Target, the molecular chaperone DnaJ from Verrucomicrobiota: MRSEIFRERVAKDPHNTLFRYSLGQALFDEKAYADAQEHLELCVNSRDDWMMPRILLGKVLLETGDTAAAKPILEDALQLAVVQHHDDPAAELRSILEDLN

Starting nanobody (VHH): QVQLQESGGGLVQAGGSLRLSCTTSGRTSGTYAMSWFRQAPGEEREFVGAILLKFDVAYYADSVKGRFTISRDNAKNTFYLQMNSLKTEDTAVYYCAAADRYLYVRREEIYAYWGQGTQVTVSS

In silico complex, binder last:
Amino acid sequence: MRSEIFRERVAKDPHNTLFRYSLGQALFDEKAYADAQEHLELCVNSRDDWMMPRILLGKVLLETGDTAAAKPILEDALQLAVVQHHDDPAAELRSILEDLN
Amino acid sequence: QVQLQESGGGLVQAGGSLRLSCTTSGRTSGTYAMSWFRQAPGEEREFVGAILLKFDVAYYADSVKGRFTISRDNAKNTFYLQMNSLKTEDTAVYYCAAADRYLYVRREEIYAYWGQGTQVTVSS
Repeated sequence: MRSEIFRERVAKDPHNTLFRYSLGQALFDEKAYADAQEHLELCVNSRDDWMMPRILLGKVLLETGDTAAAKPILEDALQLAVVQHHDDPAAELRSILEDLN
Repeated sequence: QVQLQESGGGLVQAGGSLRLSCTTSGRTSGTYAMSWFRQAPGEEREFVGAILLKFDVAYYADSVKGRFTISRDNAKNTFYLQMNSLKTEDTAVYYCAAADRYLYVRREEIYAYWGQGTQVTVSS
């Protein structure tokens, strides 16, 4: 599985945030949401301006039923998408957030 | 519930090193993140670094990366900030803080428990 490749890379270089994100993304794609959450949280903590791990973490939290925790993270991601001019992610995030009402 | 006490501050010349300590006491179960912040006179308090206790992963402000290192000694309930290659810009009161969550650890508002601070003065 792709996650096993990135898990080995993270084990060798645990402070490399790009490897950590790749692991979180692979785990998300494999539907290993509890494990993905752990790694995506580390990515969110590494930088205040990183949109993608916030999107995936929010989606993970929705998949595990924690809408209350997901909503503020997705709102942060939307703000980043707008200020960083990511129109397609911003449109997706607006749709997701509207459906949580 | 968690009491924090900083120590190890003082006067040091630029280029020098200093190690700060933060001793924790009281109920430490449920403490997820420990951090250092600093505040220079007339400035807002700013993030220096944090460690997530479960993952043993540390984060640093860009201004201190490569020069400062966070470590801990669980047997002594002590959390350290090793400061190397000190600059006059590092002069500040340094605070340790603890949070019962580990998301957004760079944000001051997640920390419920704070020490009283220790002065670090870096002279040229």

The site is a mostly helical surface of the target. The binder's CDR2 lies over target E38 and L42 and reaches N45 and S46. Its CDR3 makes backbone hydrogen bonds to target N45 and covers a nonpolar patch formed by V44, L57 and I73, with the acidic E41 and D76 nearby. Residues are numbered sequentially along each chain, not by an antibody scheme. All structures and binding outcomes here come from computation, and none has been measured. Each round makes one swap in the parent, the best binder so far, and is compared with it.

Y59E, in CDR2, leaves predicted affinity about the same. The tyrosine hydrogen-bonds to the backbone of target L42 and rests against N45 and S46, whereas the glutamate keeps only the S46 contact. The contacts do not explain why this loss costs so little. The starting design remains the parent.

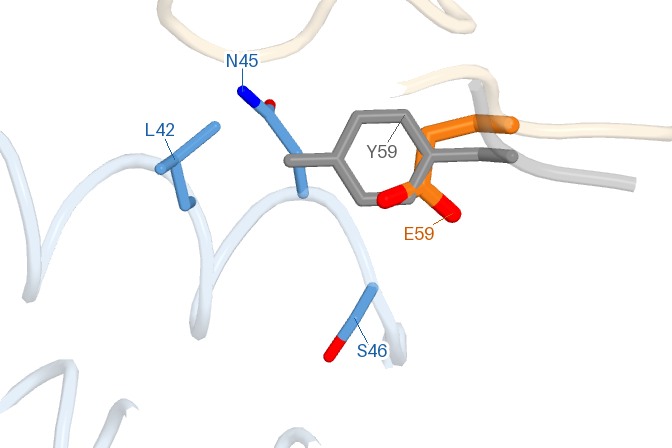
Y59E beside target L42, N45 and S46, with the old side chain in gray, the new one in orange and target residues in blue. Here and below, any dashes link polar atoms that lie close in one sampled model; some don't hold up in repeat predictions, and the text doesn't count them.

R106Y, in CDR3, is computed to be roughly neutral. The arginine's hydrogen bonds to the target backbone at N45 and S46 give way to tyrosine packing against N45 and D48, plus a hydrogen bond to target R54. The old and new interactions may be of similar worth, and the swap is not kept.

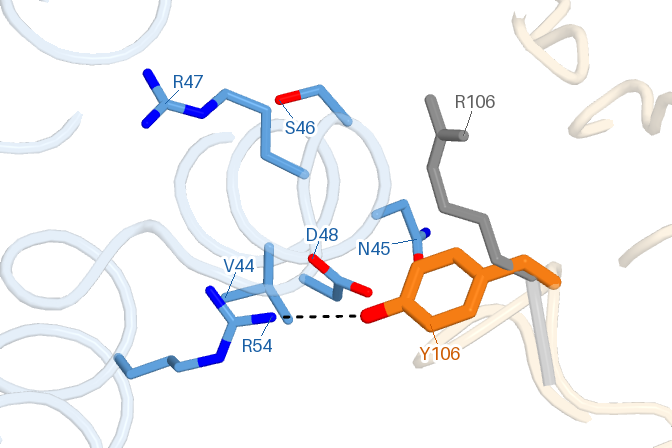
R106Y with target N45, S46, D48 and R54.

L103F, also in CDR3, is predicted to weaken binding. The leucine sits against target E41, V44, L57 and I73. A rigid, larger ring may fit this patch poorly, but the variant cannot be placed reliably on the target, so its contacts are unknown. Leucine stays.

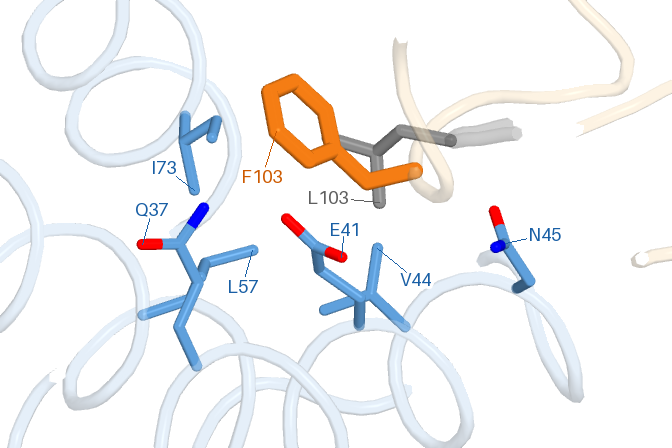
L103F near target E41, V44, L57 and I73.

With A58T, in CDR2, predicted affinity increases. Threonine adds a hydroxyl and a methyl group, yet in this round it only grazes H15, in a loop of the target, just as alanine does. The contacts offer no clear reason for the gain. A58T joins the parent.

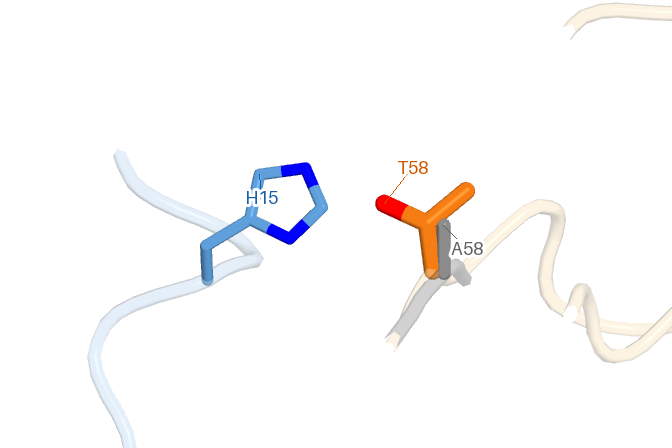
A58T next to target H15.

L103T is computed to be unfavorable and is dropped. Threonine touches target E41 and hydrogen-bonds to it, but gives up the leucine's contacts with V44, L57 and I73. Although binder Y104 now reaches I73, a short polar side chain seems a poor exchange for one that covers the nonpolar patch.

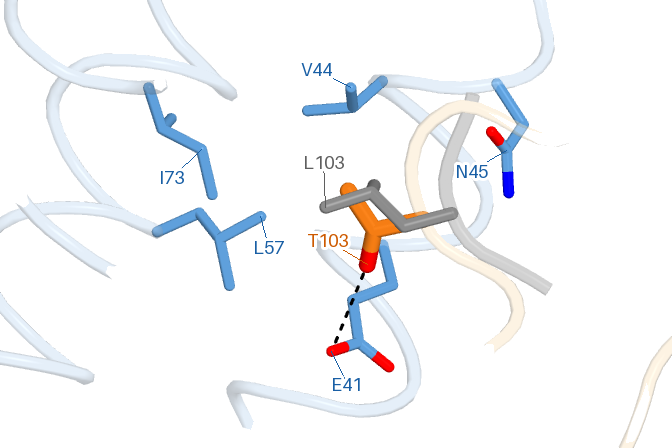
L103T with target E41, V44, L57 and I73.

Y59R is far inferior by the score. The parent's tyrosine bonds to the backbone of target L42 and lies against N45 and S46, while the arginine variant yields no trustworthy pose to compare. Since glutamate is tolerated here in the starting design, positive charge or extra length may be the difficulty. The parent keeps Y59.

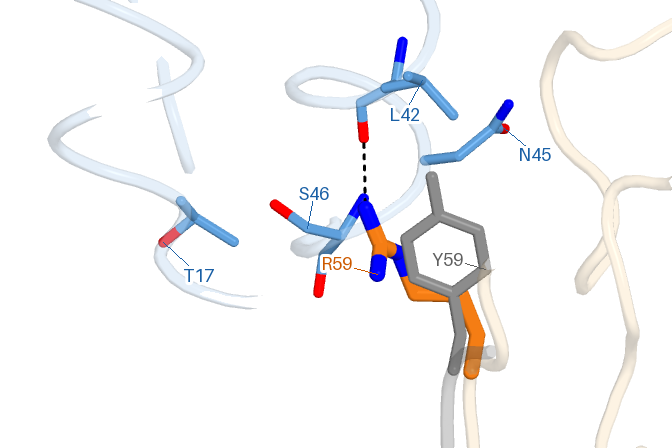
Y59R near target T17, L42, N45 and S46.

Y102Q, in CDR3, is predicted to strengthen binding greatly. Both residues hydrogen-bond to target E41 and, through their backbone, to N45. Glutamine trades the ring's packing against E41 for a hydrogen bond to the backbone of target E38. In CDR2, F55 also gains contact with target H39, and V57 with target L42. A slim, flexible amide may suit this polar stretch of helix and let CDR2 settle closer. The parent now carries A58T and Y102Q.

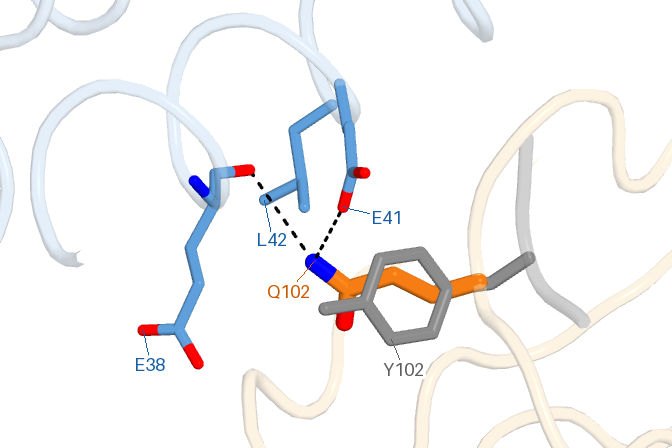
Y102Q with target E38, E41 and L42.

With F55D, in CDR2, predicted affinity decreases sharply. The phenylalanine covers target E38, H39 and L42, but aspartate holds no lasting contact, and the binder shifts. Binder K54 loses its salt bridge to E38, and binder L52 and V57 leave L42. The new pose adds a salt bridge from binder R101 to target D66 and a backbone hydrogen bond from L103 to target N45, while bringing binder D62 near the like-charged target D48. Removing the ring and placing an acid near E38 probably both hurt. The swap is discarded.

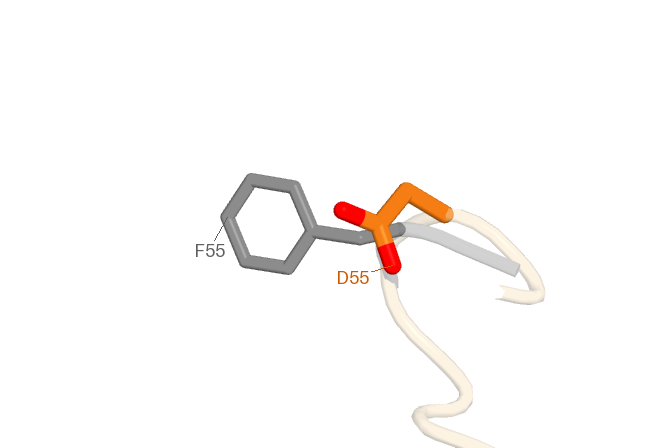
F55D, with the old binder laid onto the new pose and no target residue close enough to draw.

Y59K is computed to be strongly unfavorable, so the parent stands. Lysine keeps the packing against target N45 and S46 and hydrogen-bonds to their backbone instead of that of L42. Elsewhere, binder T58 loses the hydrogen bonds it makes to target H15 in the current parent, and binder V57 meets H15 instead. That loss may contribute, and the similar result with arginine suggests that a long cationic side chain is ill suited to position 59.

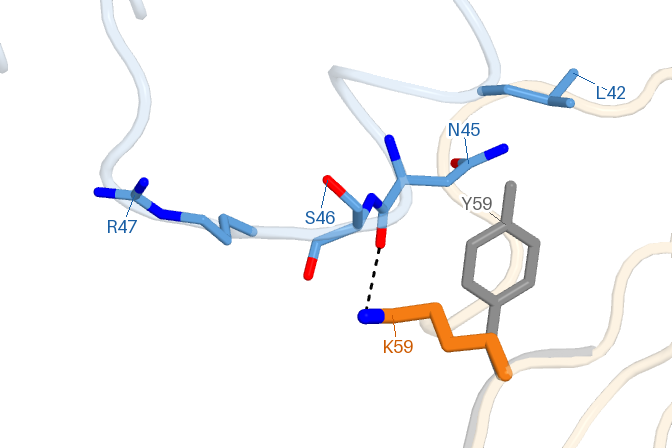
Y59K beside target L42, N45, S46 and R47.

F55G is predicted to weaken binding and is set aside. Glycine has no side chain to replace the ring against target E38, H39 and L42. The binder also loses L52's contact with L42, K54's salt bridge to E38 and T58's backbone bond to H15. As no charge is introduced, the ring itself appears to help seat CDR2, though glycine's flexibility could also play a part.

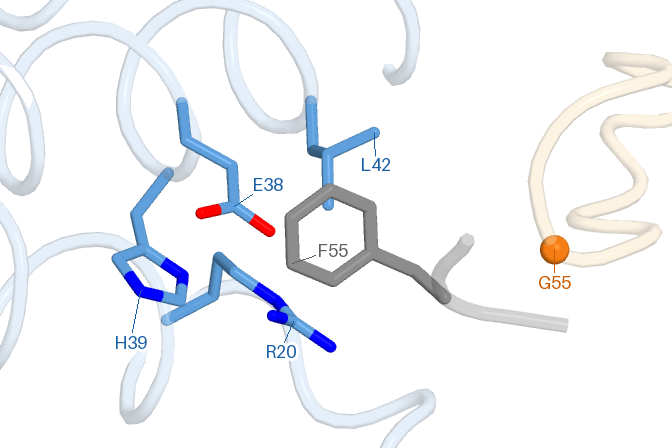
F55G with target R20, E38, H39 and L42.

T58H is inferior to the parent by the score. Threonine hydrogen-bonds to target H15 through both its backbone and its side chain, and histidine retains only the backbone bond. The small hydroxyl probably has a reach and geometry that the bulkier ring cannot match. T58 is retained.

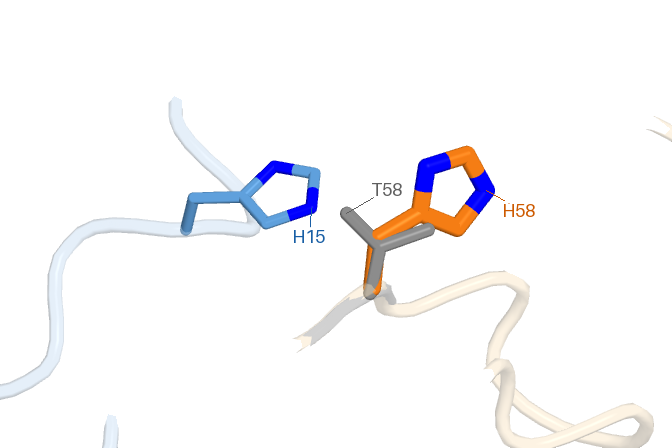
T58H next to target H15.

For Y104Q, in CDR3, predicted affinity decreases by a wide margin. Glutamine preserves the backbone bond to target N45 and the hydrogen bond to D76, but not the tyrosine's packing against V44. CDR2 loosens too: F55 leaves target H39, V57 leaves L42, and T58 loses its backbone bond to H15. The aromatic surface thus seems to supply something that hydrogen bonding alone does not, and tyrosine stays.

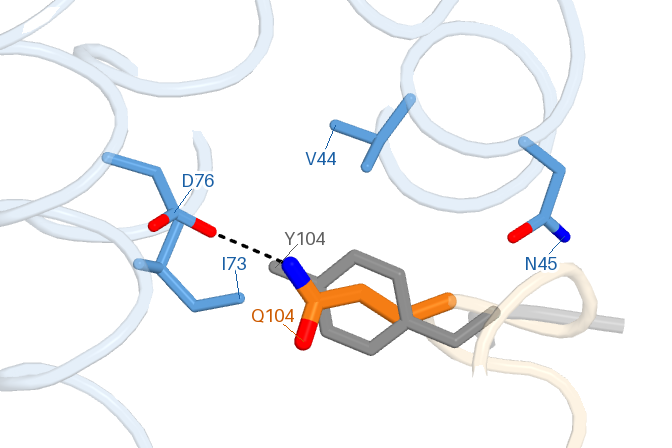
Y104Q with target V44, N45, I73 and D76.

L103I is computed to be unfavorable. Isoleucine touches target E41, V44 and L57, just as leucine does in this parent. The differences lie farther off, where binder F55 loses target H39 and T58 loses its hydrogen bonds to H15. Branching closer to the backbone may nudge the binder enough to disturb CDR2. The swap is not carried forward.

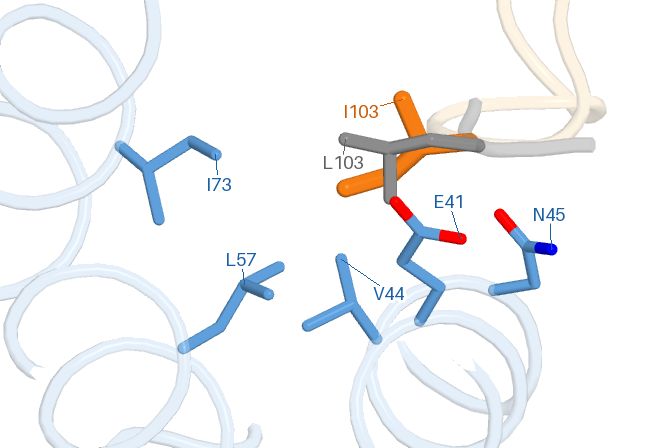
L103I among target E41, V44, L57 and I73.

L103Y is predicted to weaken binding. Tyrosine keeps target E41 and L57 and reaches I73, but loses V44. The CDR2 contacts of F55 with target H39, V57 with L42 and the T58 backbone with H15 also disappear. Taken with phenylalanine, threonine and isoleucine, this suggests that the patch favors leucine's shape as well as its nonpolar character. The parent is unchanged.

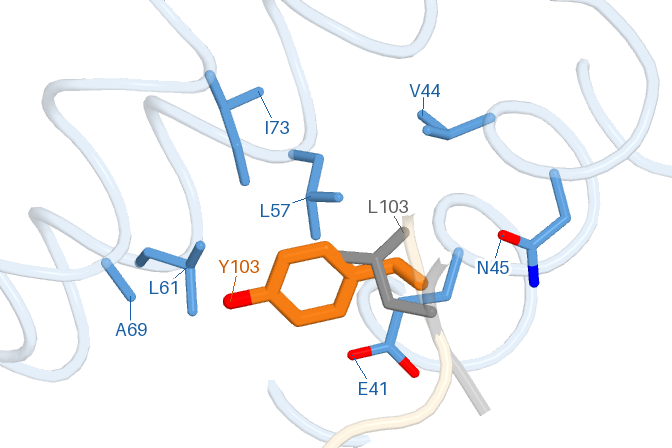
L103Y with target E41, V44, L57, L61, A69 and I73.

L52V, in CDR2, is far superior by the score. The shorter valine still touches target L42, and binder Y59 now packs against that residue too. Meanwhile binder V57 eases off L42, and Y104 loses its hydrogen bond to target D76. A smaller side chain may allow a better fit around L42, although this mix of gains and losses does not fully explain so large an effect. L52V enters the parent alongside A58T and Y102Q.

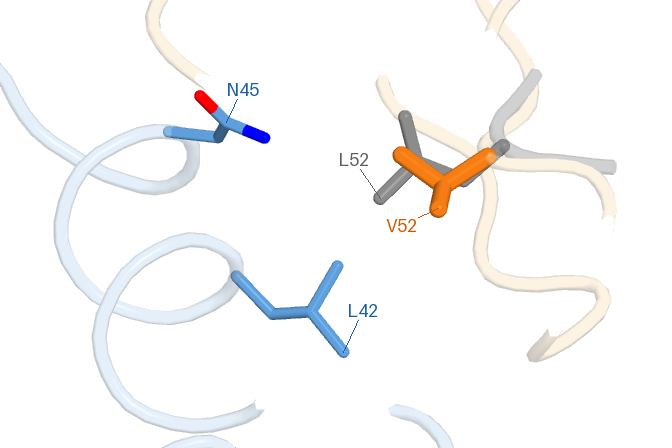
L52V beside target L42 and N45.

With V57S, in CDR2, predicted affinity decreases. Valine lightly brushes target P14, H15, R20 and L42, and serine brushes only R20 and L42. Binder T58 loses its hydrogen bonds to H15, while Y104 gains contact with target I73 and regains its bond to D76. Valine may help hold CDR2 against the target loop, in a way that the CDR3 gains do not make up for. The swap is dropped.

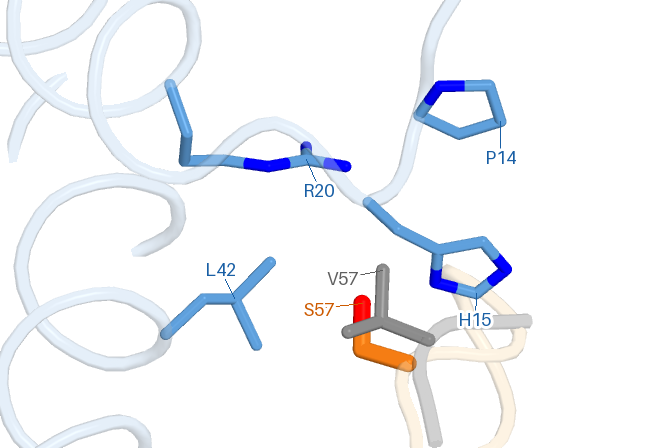
V57S near target P14, H15, R20 and L42.

The best design overall carries L52V, A58T and Y102Q. It is far superior to the start by the score, and its interface is predicted with confidence.

Final sequence: QVQLQESGGGLVQAGGSLRLSCTTSGRTSGTYAMSWFRQAPGEEREFVGAIVLKFDVTYYADSVKGRFTISRDNAKNTFYLQMNSLKTEDTAVYYCAAADRQLYVRREEIYAYWGQGTQVTVSS

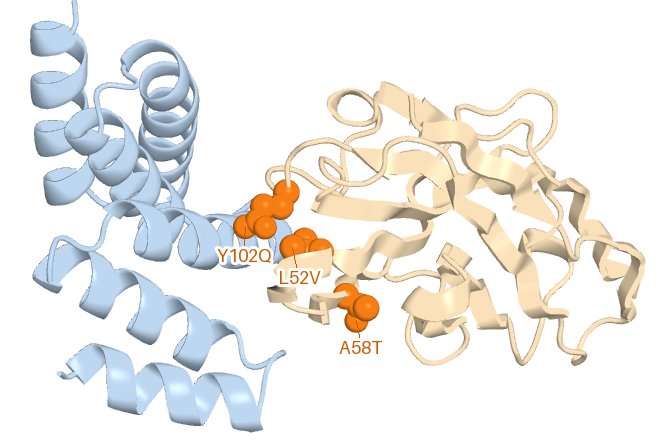
The whole final complex, with the target in pale blue, the binder in pale orange and the side chains that differ from the start as orange spheres.

The predictions favor a binder whose CDR2 closes around target L42, with a compact valine at 52, phenylalanine at 55 and tyrosine at 59, although glutamate at 59 is tolerated in the starting design. Binder K54 pairs with target E38, and a threonine at 58, with valine beside it at 57, hydrogen-bonds to target H15. In CDR3 they favor glutamine at 102 for hydrogen bonds to target E38 and E41, leucine at 103 on the V44 and L57 patch, and tyrosine at 104 against V44. The binder backbone at 102, 104 and 105 holds target N45. Position 106 accepts arginine or tyrosine, and the bond from Y104 to target D76 appears dispensable.

The predictions disfavor long positive side chains at 59, loss of the ring at 55 or 104, serine at 57, histidine at 58, and aromatic or beta-branched replacements at 103. Several of these swaps also loosen CDR2 from target H15, H39 or L42, so a swap is best judged across the whole interface, even when its own contacts look intact.